Interviewer: Which surface of the target does this antibody Fv cover?

Designer: A patch of helices and neighbouring loops on a bacterial HEAT repeat domain-containing protein. The heavy chain, HC, lies mainly over the loops, and the light chain, LC, over the helices. All structures and binding changes here are computed, not measured.

Interviewer: The target sequence is: MKQSKQPEGLISVLLDSTAEFGDRHDAAMDLAAYDEPAAEQALLRIALDMSSDGELADEAGHSLWETWRRKGRHDADLVARMHPEARKFFEKPSLS

The starting binder, numbered sequentially along each chain, is: VH: EVQLVESGGGLVKPGGSLKLSCAASGFTFSDLNMSWVRQTPEKRLEWVAMIRHDGSKKYYPDSVKGRFTISRDNAKNTLYLQMSSLRSEDTAMYYCAREKFSGTLGYWGQGTLVTVSS VL: DIQMTQSPASQSASLGESVTITCLASQTIGLFVAWYQQKPGKSPQLLIYATSLLVDGVPSRFSGSGSGTKFSFKISSLQAEDFVSYYCQQSLLNPLTFGGGTKLEIK

Does HC N33->E reduce binding?

Designer: Yes, the prediction is far worse. HC N33, in CDR-H1, only grazes target S51, and the mutant has no reliable pose from which to read new contacts. A longer, charged side chain may fit poorly here, close to target D49.

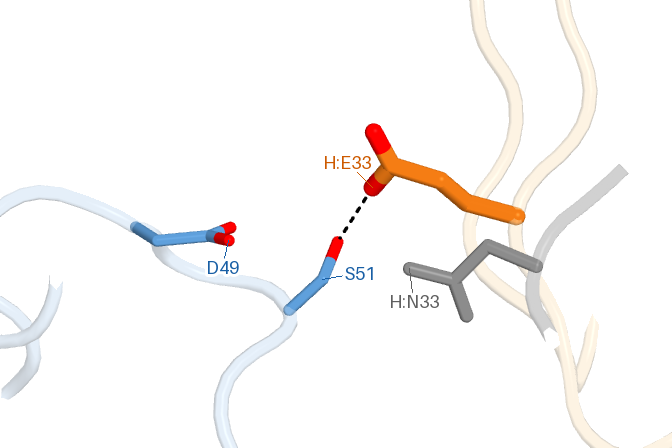
HC N33->E beside target D49 and S51, with the old side chain gray, the new one orange and target residues blue. The close-ups each come from a single predicted structure, whose polar contacts are dashed; the discussion ignores those that don't recur across predictions.

Interviewer: How would you characterise the impact of HC L32->Y on the bound state?

Designer: It is predicted to be greatly destabilised. This CDR-H1 leucine rests against target S17 and T18. With tyrosine the model cannot place the binder confidently, perhaps because the ring is too bulky to sit against that loop.

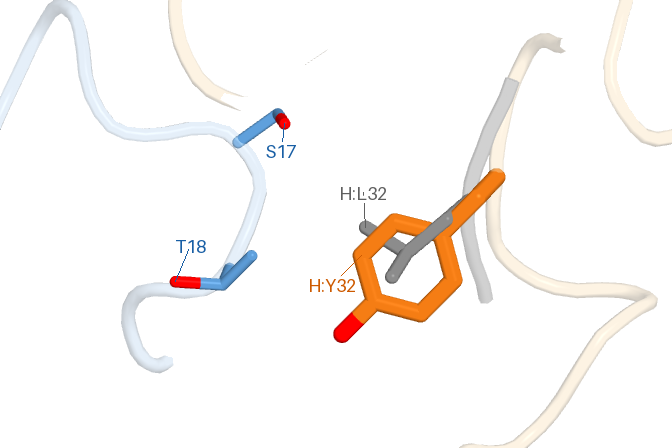
HC L32->Y with target S17 and T18.

Interviewer: Would LC L93->G make the binder better?

Designer: Probably not; it looks far worse in the model, and the pose becomes uncertain. LC L93, in CDR-L3, merely brushes target L48 and R81. Losing so little contact hardly explains the drop, so the leucine may help shape its own loop.

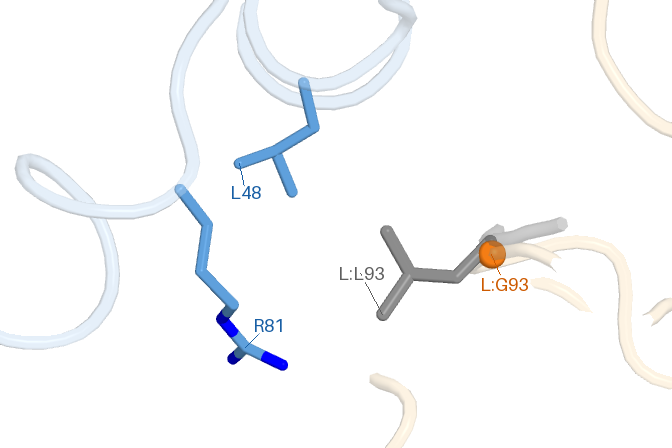
LC L93->G laid onto the earlier design's pose, with target L48 and R81.

Interviewer: Does LC L93->M weaken binding?

Designer: Yes, the predicted loss is large, again without a dependable pose. Methionine stays hydrophobic but is unbranched and more flexible. Taken with glycine, that suggests leucine's particular shape matters.

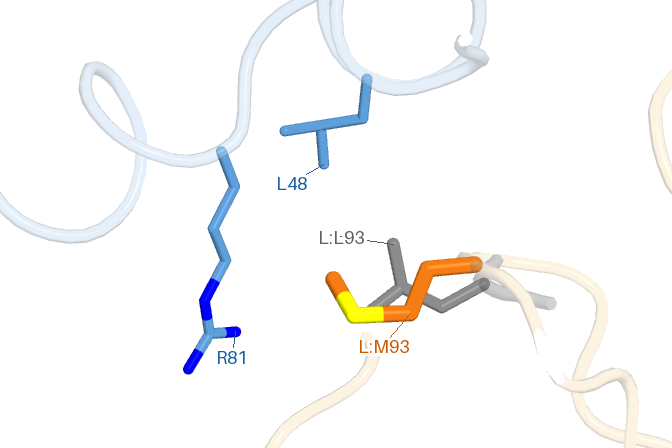
LC L93->M with target L48 and R81.

Interviewer: What does LC I29->G do to the bound state?

Designer: The model has it destabilised, though less severely than in the previous mutants, and its geometry is uncertain. LC I29 makes no lasting target contact. It may support CDR-L1 from within, which glycine, lacking a side chain, could not do.

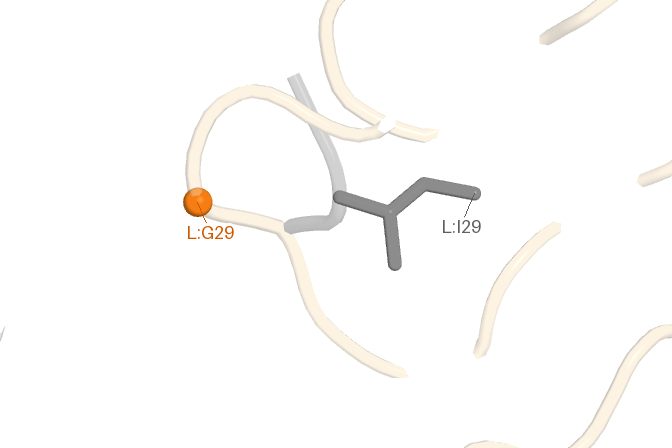
LC I29->G laid onto the earlier design's pose, with no target residue near enough to draw.

Interviewer: Would HC E99->Q improve the binder?

Designer: Probably not; it is predicted to be far worse. HC E99, in CDR-H3, lies against target S17 and hydrogen-bonds to it. Glutamine keeps the size but loses the charge, and no convincing pose emerges. I infer that the carboxylate matters, perhaps as a stronger hydrogen-bond acceptor.

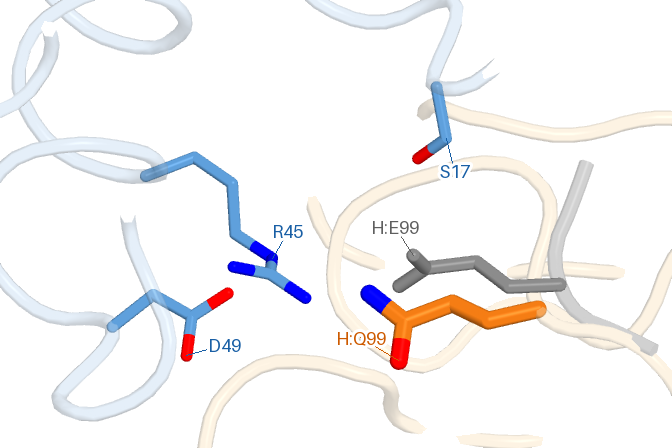
HC E99->Q laid onto the earlier design's pose, with target S17, R45 and D49.

Interviewer: Does HC E99->T reduce binding?

Designer: Yes, sharply in the prediction, which leaves the placement in doubt. Threonine is shorter and may not reach target S17. Like glutamine, it also lacks the carboxylate.

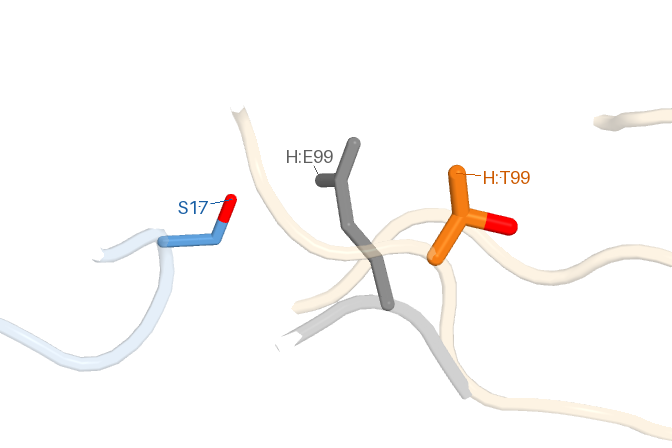
HC E99->T laid onto the earlier design's pose, with target S17.

Interviewer: How does LC L31->Y affect the bound state?

Designer: It is strongly destabilised in the model. This CDR-L1 leucine sits on target A38 and Q41, along a helix. The mutant's contacts are unresolved, but a large aromatic ring could crowd a spot that accommodates a smaller aliphatic group.

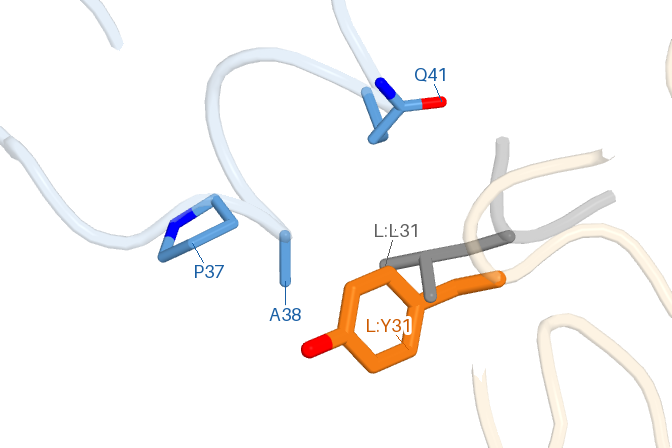
LC L31->Y with target P37, A38 and Q41.

Interviewer: Would HC S102->G make a better binder?

Designer: Probably not; the computed result is far worse, with no trustworthy pose. HC S102, in CDR-H3, hydrogen-bonds to the backbone of target L15 through both its backbone and its hydroxyl, and leans on target R45. Glycine removes the hydroxyl and may loosen the loop.

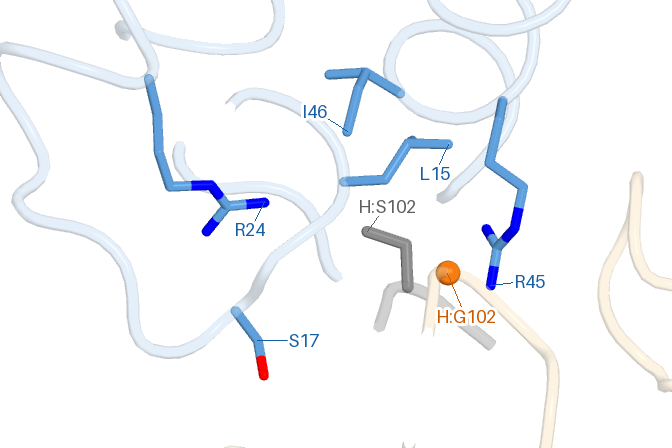
HC S102->G with target L15, S17, R24, R45 and I46.

Interviewer: Does LC S91->G cost any binding?

Designer: Yes, a great deal is the prediction, and the pose is unsettled. LC S91, in CDR-L3, hydrogen-bonds to target R45 through its backbone. Glycine still has those atoms, so the cause may be extra flexibility that lets them drift.

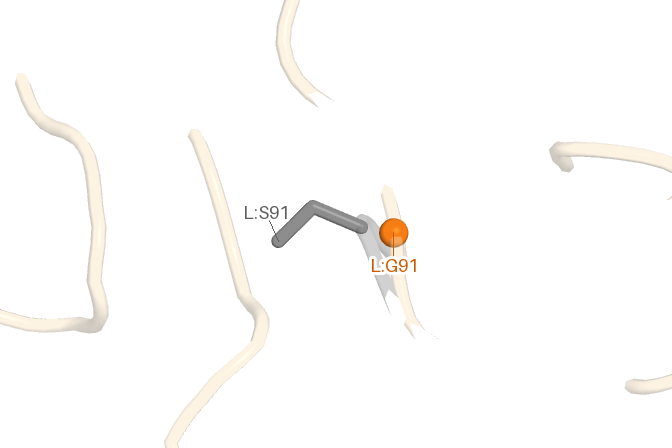
LC S91->G laid onto the earlier design's pose, with no target residue near enough to draw.

Interviewer: How would you describe the bound state with LC L53->T?

Designer: Greatly destabilised, according to the model, which finds no clear way to seat the binder. LC L53, in CDR-L2, packs against target E8. Smaller, more polar threonine would probably cover less of that side chain.

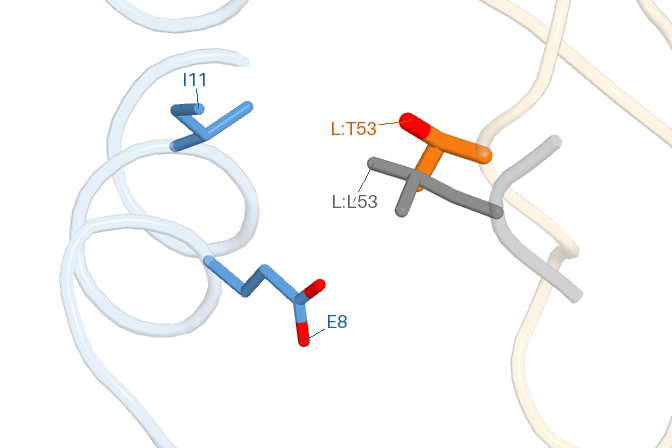
LC L53->T with target E8 and I11.

Interviewer: Would HC K57->I make the binder better?

Designer: Probably, yes. Predicted binding improves, and this becomes the best design so far. In CDR-H2, lysine skims target M50, while isoleucine skims both M50 and S51. A compact, uncharged group may suit the methionine's neighbourhood, though such light contacts explain little.

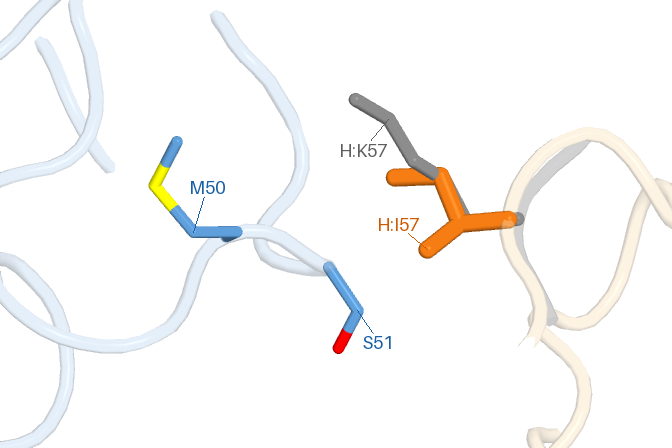
HC K57->I with target M50 and S51.

Interviewer: On that background, does LC L31->I reduce binding?

Designer: No, it increases predicted binding, so it is kept too. In the best design so far, leucine packs only on target A38, whereas isoleucine also engages Q41. Branching nearer the backbone may fit this helix more snugly without the bulk of tyrosine.

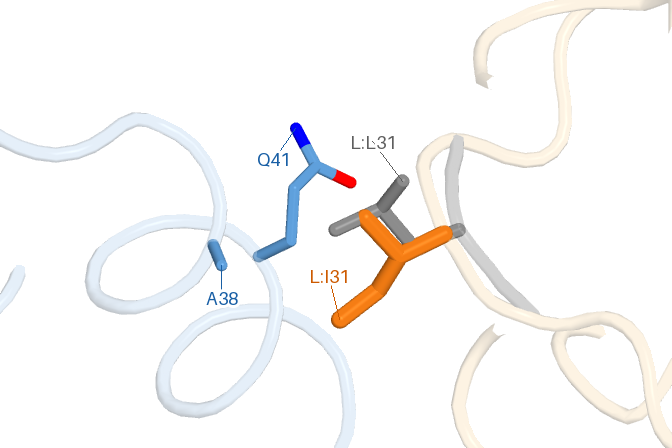
LC L31->I with target A38 and Q41.

Interviewer: With both isoleucines in place, what does HC N33->K do to the bound state?

Designer: It is predicted to be destabilised, so asparagine stays. HC N33 now hydrogen-bonds to target S51. Lysine keeps that bond and adds a salt bridge to target D49, while LC L92 gains packing on target L48. But lysine also brings positive charge close to target R45, which may outweigh those gains. With acidic and basic neighbours, this spot seems awkward for either charge, which fits the glutamate result.

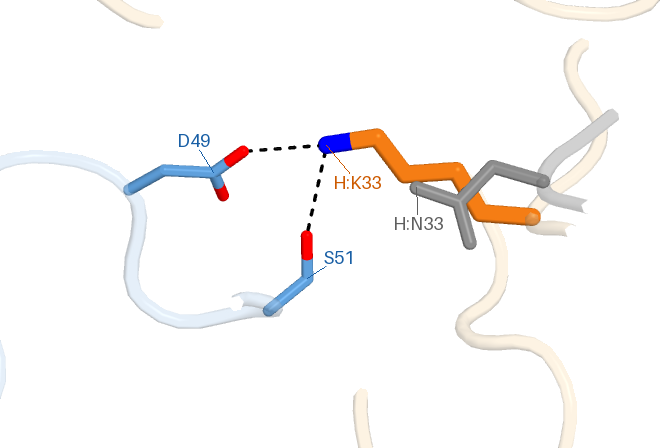
HC N33->K with target D49 and S51.

Interviewer: Would LC G30->Y improve on the best design so far?

Designer: Probably, yes; it looks far better in the model and is carried forward. This CDR-L1 glycine hardly reaches target Q41, whereas tyrosine packs against Q41 and L44. The ring plausibly covers helix surface that glycine leaves bare. Elsewhere, the backbone of HC K100 gains a hydrogen bond to target S17.

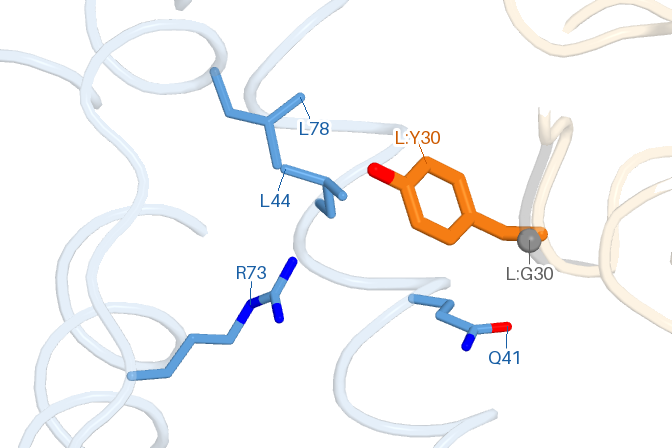
LC G30->Y with target Q41, L44, R73 and L78.

Interviewer: Which design is best overall?

Designer: The one with HC K57->I + LC L31->I + LC G30->Y. It is predicted to bind far better than the start, with a confidently modelled interface.

Its sequence is: VH: EVQLVESGGGLVKPGGSLKLSCAASGFTFSDLNMSWVRQTPEKRLEWVAMIRHDGSIKYYPDSVKGRFTISRDNAKNTLYLQMSSLRSEDTAMYYCAREKFSGTLGYWGQGTLVTVSS VL: DIQMTQSPASQSASLGESVTITCLASQTIYIFVAWYQQKPGKSPQLLIYATSLLVDGVPSRFSGSGSGTKFSFKISSLQAEDFVSYYCQQSLLNPLTFGGGTKLEIK

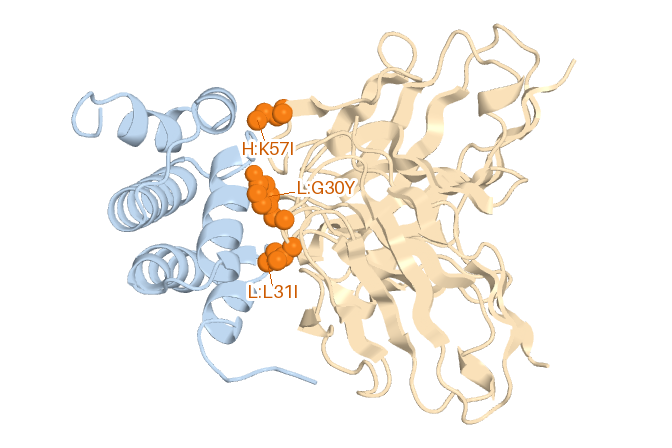
The final complex, with the target pale blue, the binder pale orange and side chains differing from the start as orange spheres.

Interviewer: So what does this target want from a binder?

Designer: On the target's L15 to T18 stretch, the predictions favor a close polar fit from CDR-H3: a carboxylate at HC 99 for S17, HC K100 pairing with D16, and the HC S102 hydroxyl for the L15 backbone, with HC F101 and L32 packing alongside. Near target M50 and S51, where HC R52 hydrogen-bonds, they favor isoleucine at HC 57 and neutral asparagine at HC 33.

On the helices, they favor hydrophobic cover: tyrosine at LC 30 over target Q41 and L44, isoleucine at LC 31 over A38 and Q41, and leucine at LC 53 over E8. LC F32 and the backbones of LC S91 and L92 hold target R45.

They argue against tyrosine at HC 32 or LC 31, charge at HC 33, replacing LC L93, and glycine at HC 102, LC 29 or LC 91. Most of those mutants lack a reliable pose, so the reasons remain inferences.